A nanobody against a colicin D immunity protein domain

The target was a colicin D immunity protein domain-containing protein from Pseudomonadota, possibly represented here by a single domain. The binder was a nanobody (VHH), numbered sequentially along its chain rather than by an antibody scheme.

Target sequence: MSAIDKYILLITQFVAGDVTEVQFETSYLRMFKSESMVLSEETYDVLNELFICVDAYCSDPHLRDEEDLDDLELLESAKEALKKLV

Starting nanobody: QVQLVESGGGLVQAGGSLRLSCAASGYTGSILAMGWFRQAPGKEREGVAAMLLAVPVTLYADSVKGRFTISRDKGKNTVYLQMDSLKPEDTATYYCAAASSLQLKGGDAQWGQGTQVTVSS

The site combined the target's first helix, from Ile4 to Ala16, with its C-terminal stretch, from Glu80 to the terminal Val86. The nanobody met it with CDR2, CDR3 and nearby framework residues. All structures and binding changes were computed, and none was confirmed by measurement. Every swap was made in the binder, on the current lead, which at first was the starting design.

1. Leu102→Asn, in CDR3, lowered predicted affinity relative to the current lead. The leucine had rested against the target's Ile8 and Leu9, and the variant could not be placed with confidence. A short polar amide was probably a poor cover for this hydrophobic patch. Leucine was retained.

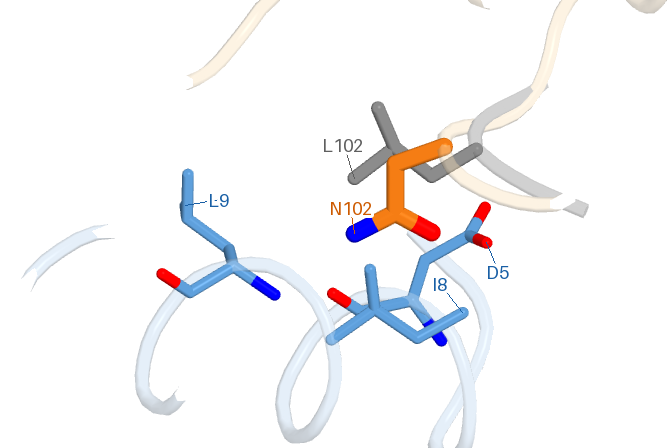
Leu102→Asn laid onto the earlier pose, with the old side chain in gray, the new one in orange and target Asp5, Ile8 and Leu9 in blue. Only one of the repeated predictions is pictured each time, with dashes for its possible hydrogen bonds; a bond that most other predictions lack is treated as absent in the text.

2. With Gln103→Ser and Lys105→Arg, both in CDR3, modelled binding appeared enhanced. Gln103 had touched the target's Ile4 and hydrogen-bonded to its Asp5, whereas serine bonded to the backbone of target Leu85. Arginine kept lysine's bonds to the target backbone at Lys83 and Lys84, added one at Val86 and lay along Lys84 to Val86. Binder Leu102 gained a backbone bond to target Asp5, while binder Val57 left target Ala16. The branched guanidinium plausibly suited the exposed backbone oxygens at the helix end, though neither swap was tested alone. This variant became the current lead.

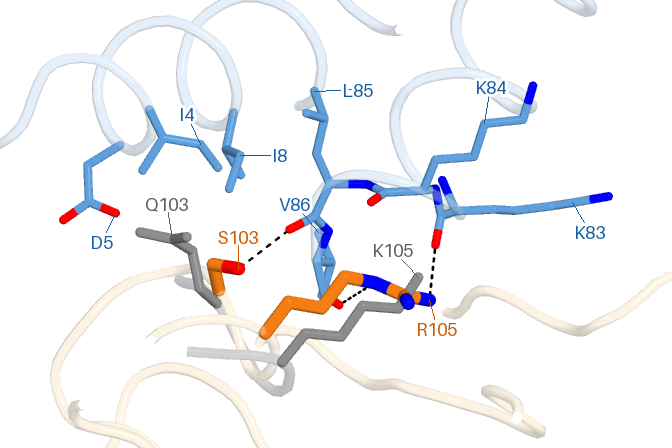
Gln103→Ser and Lys105→Arg with target Ile4, Asp5, Ile8 and Lys83 to Val86.

3. When Ala33→Val was introduced in CDR1, the computed verdict was an improvement. Alanine had made no steady contact, and valine just reached the target's Val86. Binder Val57 regained target Ala16, while Arg105 lost its bond to the target's Val86 backbone. A little more hydrophobic bulk may have filled space beside that terminal residue. The swap was carried forward.

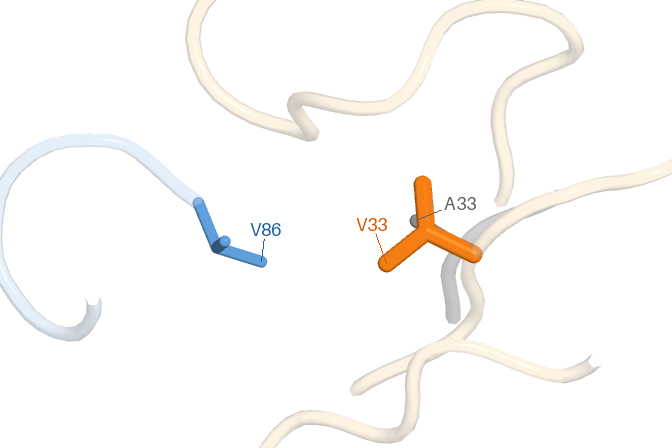
Ala33→Val beside target Val86.

4. The CDR3 variant Leu104→Pro was predicted to be strongly affinity-lowering. The backbone of Leu104 had hydrogen-bonded to that of target Val86, and the variant had no reliable pose. Proline lacks an amide hydrogen and restricts the loop's shape, either of which could have broken this pairing. The current lead stood.

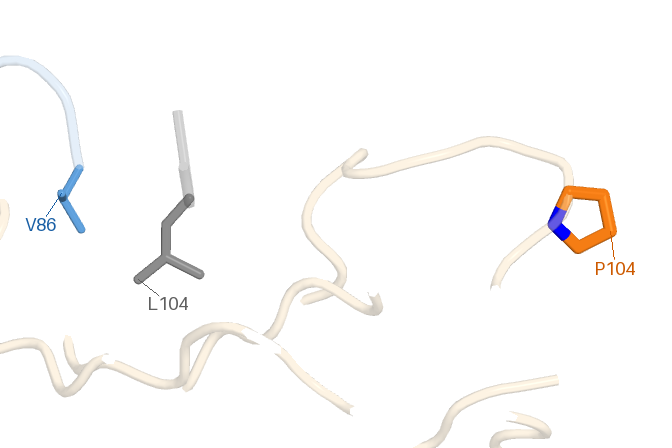
Leu104→Pro laid onto the earlier pose, beside target Val86.

5. In silico, the affinity of the Leu102→Ile and Arg105→Tyr variant declined steeply. No dependable binding mode emerged to replace Leu102's contacts with target Asp5, Ile8 and Leu9, or Arg105's bonds to the target's C-terminal backbone. Isoleucine branches closer to the main chain than leucine, and tyrosine lacks arginine's charge and multiple donors, so either could have contributed. Both were dropped.

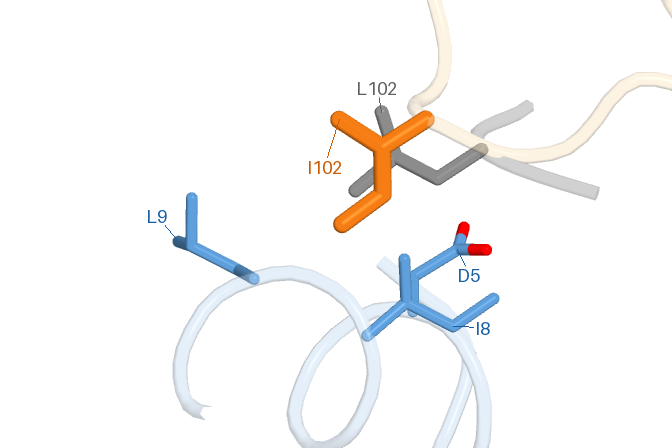
Leu102→Ile with target Asp5, Ile8 and Leu9.

6. In the presence of Leu102→Arg and Ser103→Asp, predicted binding appeared greatly diminished. The model gave no trustworthy pose. Arginine put a charge where leucine had covered target Ile8 and Leu9. Aspartate replaced the hydroxyl that had bonded to the target's Leu85 backbone, and may also have been repelled by target Asp5 or the chain's terminal carboxylate. Neither was kept.

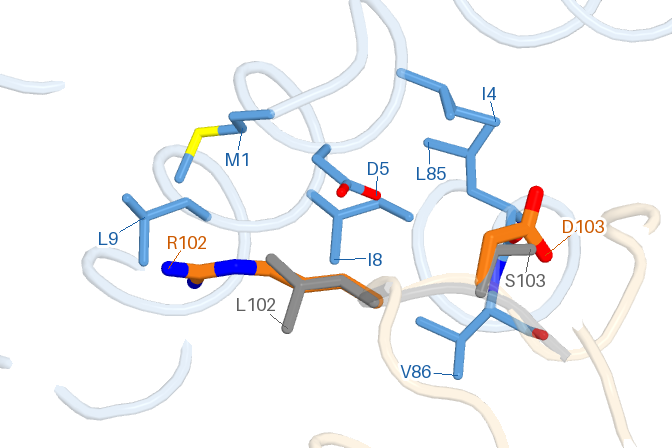
Leu102→Arg and Ser103→Asp laid onto the earlier pose, near target Ile4, Asp5, Ile8, Leu9, Leu85 and Val86.

7. With Ile31→Leu in CDR1 and Val57→Leu in CDR2, binding was expected to improve. Position 31 made no steady contact in either form. Val57 had sat on the target's Thr12 and Ala16, and the longer leucine settled on its Val15. That hydrophobic pairing was a plausible source of the gain, but an indirect effect of Leu31 could not be excluded. Both entered the current lead.

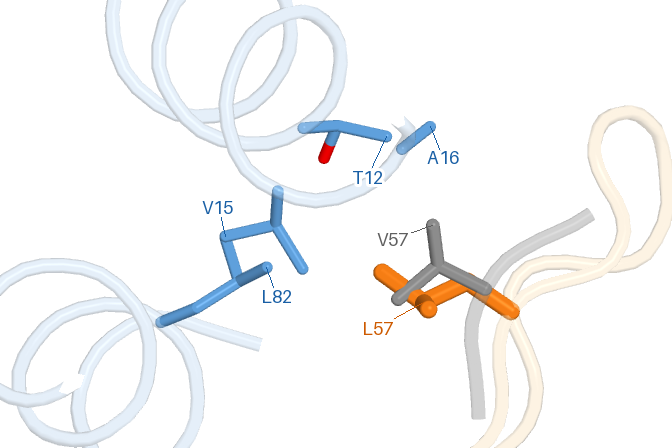
Val57→Leu with target Thr12, Val15, Ala16 and Leu82.

8. The variant with Ser103→Gln and Arg105→Lys, restoring the starting residues, came out as affinity-lowering in the model. Glutamine returned to target Ile4 and Asp5, giving up the Leu85 backbone. In the current lead, Arg105 had bonded to the target backbone at Lys83, Lys84 and, once again, Val86; lysine kept only the Lys84 bond and packed less widely. This supported trial 2 without separating the two swaps. Serine and arginine stayed.

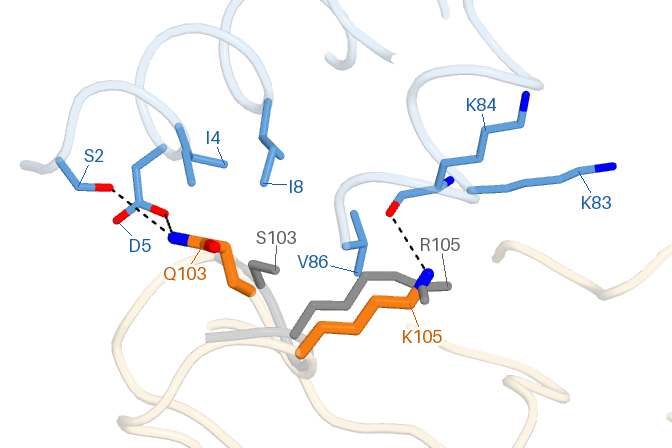
Ser103→Gln and Arg105→Lys with target Ile4, Asp5, Ile8, Lys83, Lys84 and Val86.

9. Computed affinity fell far below that of the current lead with Val33→Tyr in CDR1 and Ala50→Ile in CDR2. Both original residues had only grazed the target's Val86, and the variant found no convincing placement. Enlarging both probably overfilled a space that had accepted the modest step from alanine to valine. The pair was discarded.

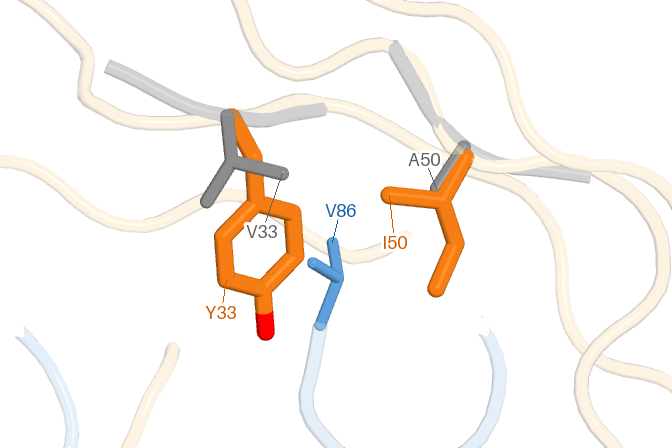
Val33→Tyr and Ala50→Ile laid onto the earlier pose, beside target Val86.

10. With Ala54→Lys in CDR2 and Ala99→Ser in CDR3, modelled binding appeared diminished. Neither position held a steady target contact before or after. Elsewhere, binder Leu52 lost the target's Thr12 and Val86, and Leu57 lost its Val15. This suggested an indirect shift of CDR2, whose cause the contacts did not reveal. Both alanines remained.

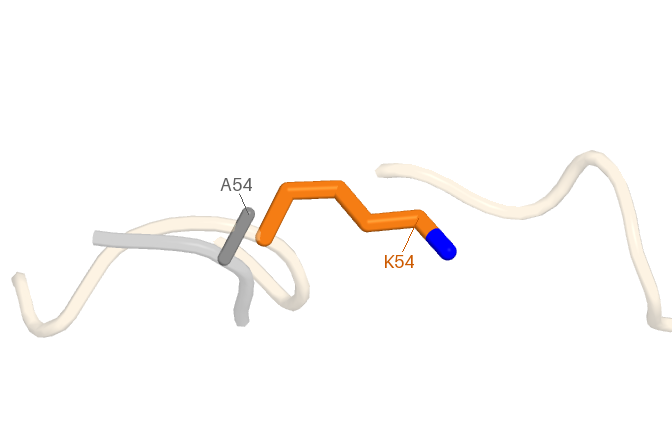
Ala54→Lys, with no target residue close enough to be drawn.

11. When Val55→Ala and Leu59→Arg were introduced in CDR2, the predicted verdict was severe impairment. Val55 had only brushed target Thr12 and Ala16, while Leu59 had packed against target Leu82 and Val86. The variant's pose was uncertain. A charge forced onto that hydrophobic surface, close to the target's Lys83, seemed the likelier cause, though it was not isolated. The current lead was unchanged.

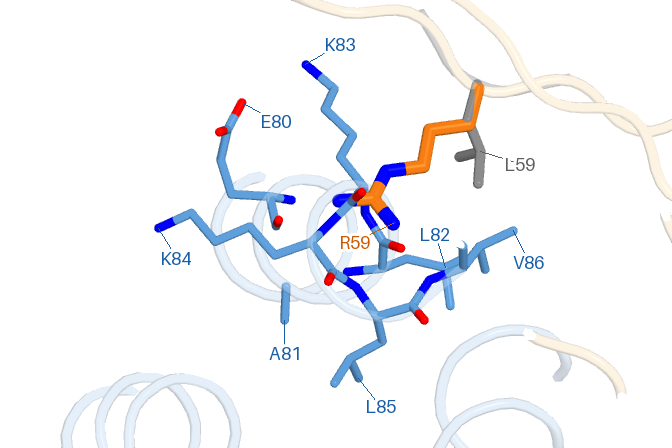
Leu59→Arg laid onto the earlier pose, with target Glu80 to Val86.

12. The CDR1 variant Gly29→Phe was predicted to be affinity-lowering. Neither residue engaged the target steadily, yet binder Leu57 moved from target Val15 to Thr12, and Leu52 lost target Val86. Glycine may have allowed a loop shape that supported CDR2, but the contacts gave no direct explanation. Glycine was retained.

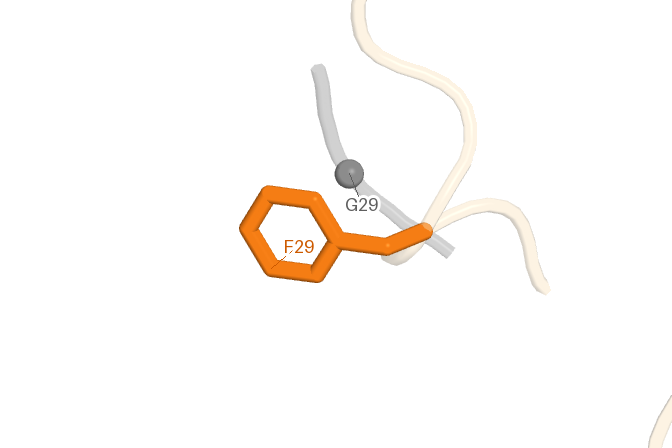
Gly29→Phe, with no target residue within drawing range.

13. In silico, affinity declined with Leu52→Phe in CDR2 and Ser103→Gly. The aromatic ring kept target Val86 but exchanged Thr12 for Ile8, while binder Leu57 picked up Thr12. Glycine lost the bond to the target's Leu85 backbone and only skimmed its Asp5, Ile8 and Val86. Either the shifted packing or the missing hydroxyl could have been responsible. Neither swap was adopted.

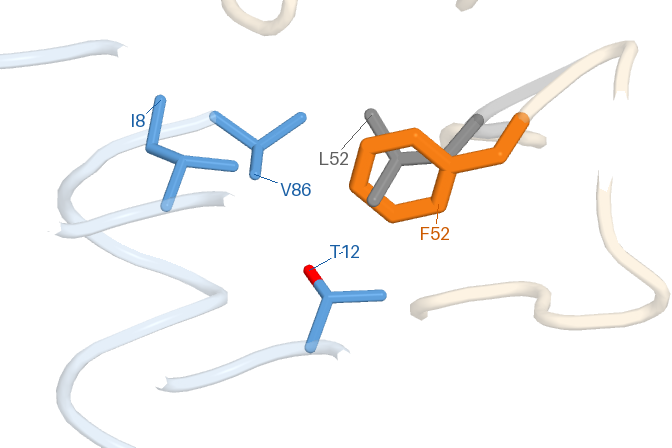
Leu52→Phe with target Ile8, Thr12 and Val86.

14. In the presence of Leu52→Lys and Arg105→Gly, computed binding appeared sharply diminished. The complex could not be modelled reliably. Lysine brought a charge to the spot where leucine had bridged target Thr12 and Val86, and glycine removed the side chain that had gripped the target's C-terminal backbone. Both were plausible liabilities, and both were set aside.

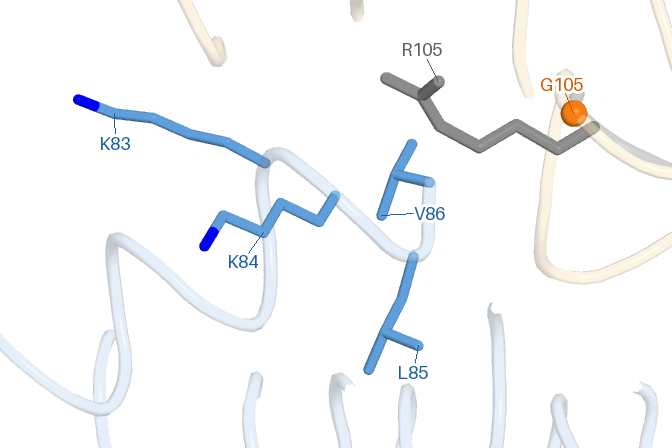
Arg105→Gly laid onto the earlier pose, with target Lys83 to Val86.

15. With Val55→Ser and Leu102→Arg, binding was expected to be impaired. Serine still grazed target Thr12 but no longer Ala16. Arginine preserved leucine's backbone bond to target Asp5 and its packing on Asp5, Ile8 and Leu9, presumably through its aliphatic stem. These small contact changes did not clearly explain the decline, but they suggested that Arg102 alone had not caused the loss of pose in trial 6. The current lead stood.

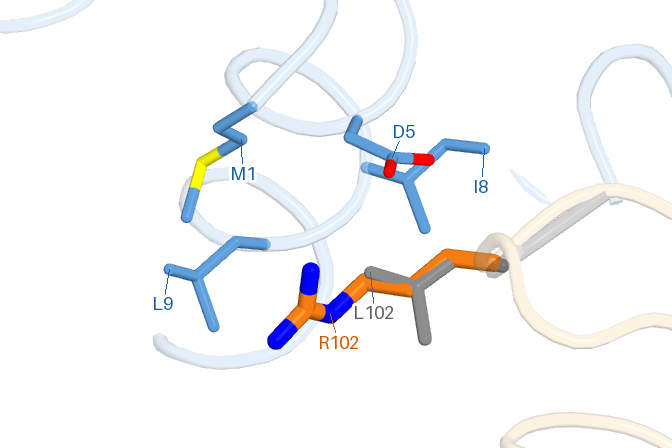
Leu102→Arg with target Met1, Asp5, Ile8 and Leu9.

16. The variant with Gly29→Ser and Ser103→Arg was modelled as affinity-lowering. Position 29 still had no steady contact. Arginine kept a bond to the target's Leu85 backbone and added packing on its Ile4 and Ile8, but binder Leu102 lost target Asp5 and Leu52 lost target Val86. The long side chain may have displaced its neighbour, although Leu52 had also slipped when Gly29 alone was replaced. Both swaps were dropped.

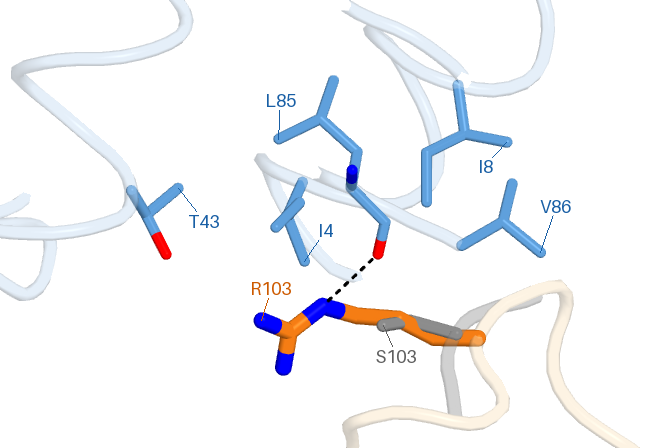
Ser103→Arg with target Ile4, Ile8, Thr43, Leu85 and Val86.

17. Predicted affinity declined steeply with Leu52→Met and Ser103→Lys. Methionine kept leucine's contacts with target Thr12 and Val86. Lysine lay against target Ile4, Ile8 and Val86 without serine's bond to the Leu85 backbone. Binder Leu102 also lost its bond to target Asp5, and Arg105 its packing on target Leu85. The pattern pointed to a poorly accommodated charge at position 103, without clearing methionine. Neither was kept.

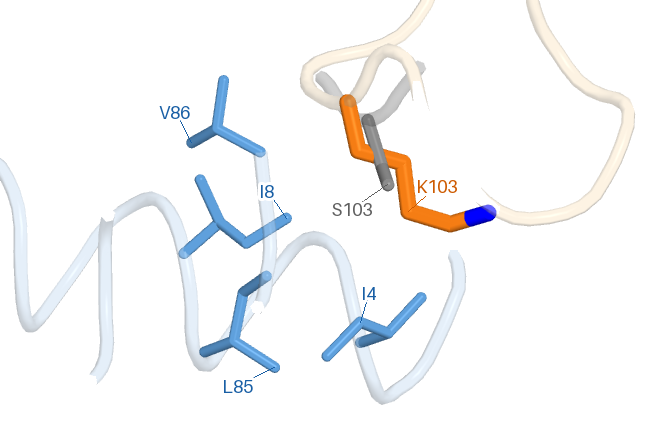
Ser103→Lys with target Ile4, Ile8, Leu85 and Val86.

18. With Ser103→Val and Arg105→Tyr, modelled binding appeared greatly diminished. No credible pose was found. Both replaced side chains had hydrogen-bonded to the target's C-terminal backbone; valine has no side-chain donor, and a rigid tyrosine was unlikely to match arginine's reach. Tyr105 had also accompanied the lost pose in trial 5, though it was never tested alone. The current lead was retained.

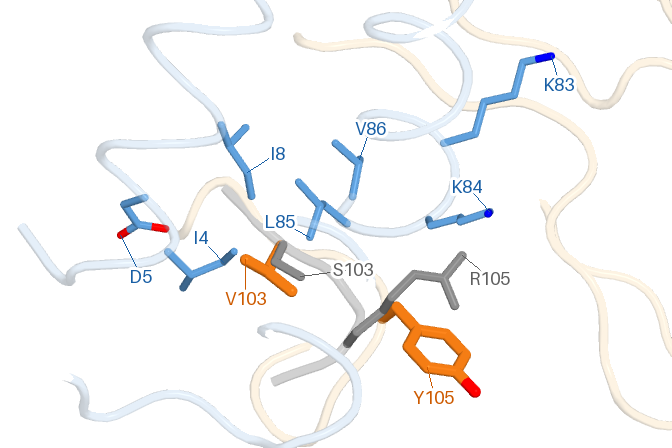
Ser103→Val and Arg105→Tyr with target Ile4, Asp5, Ile8 and Lys83 to Val86.

The best design overall was the lead from trial 7, carrying Ile31→Leu, Ala33→Val, Val57→Leu, Gln103→Ser and Lys105→Arg. Its predicted binding was far better than that of the starting design, with moderate confidence in the modelled interface.

Final nanobody: QVQLVESGGGLVQAGGSLRLSCAASGYTGSLLVMGWFRQAPGKEREGVAAMLLAVPLTLYADSVKGRFTISRDKGKNTVYLQMDSLKPEDTATYYCAAASSLSLRGGDAQWGQGTQVTVSS

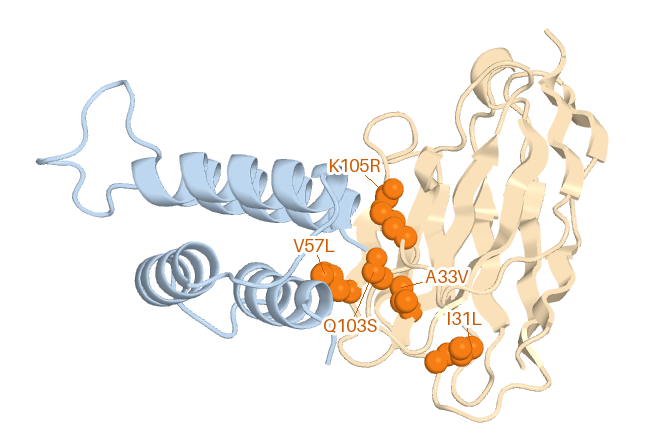
The final complex, with the target in pale blue, the binder in pale orange and the side chains that differ from the start as orange spheres.

For this target, the predictions favored hydrophobic cover of the helical surface together with hydrogen bonds to the C-terminal backbone. Leucines supplied the cover: binder Leu102 on target Ile8 and Leu9, Leu52 on Thr12 and Val86, Leu57 on Val15, and Leu59 on Leu82 and Val86. The favored donors were a small serine at binder position 103, facing target Leu85, and arginine at 105, spanning target Lys83 to Val86. Binder position 33 suited a modest valine. In the framework, Tyr60 made a backbone bond and Asp62 a salt bridge to target Lys83, with Asp62 also near the like-charged target Glu80; neither was varied.

The predictions argued against proline at binder position 104, a short polar residue at 102 and replacement of Gly29. Less certainly, because the swaps came in pairs, they disfavored charges at the leucine positions, large or charged residues at 103, loss of arginine at 105, and added bulk at 33 and 50 together.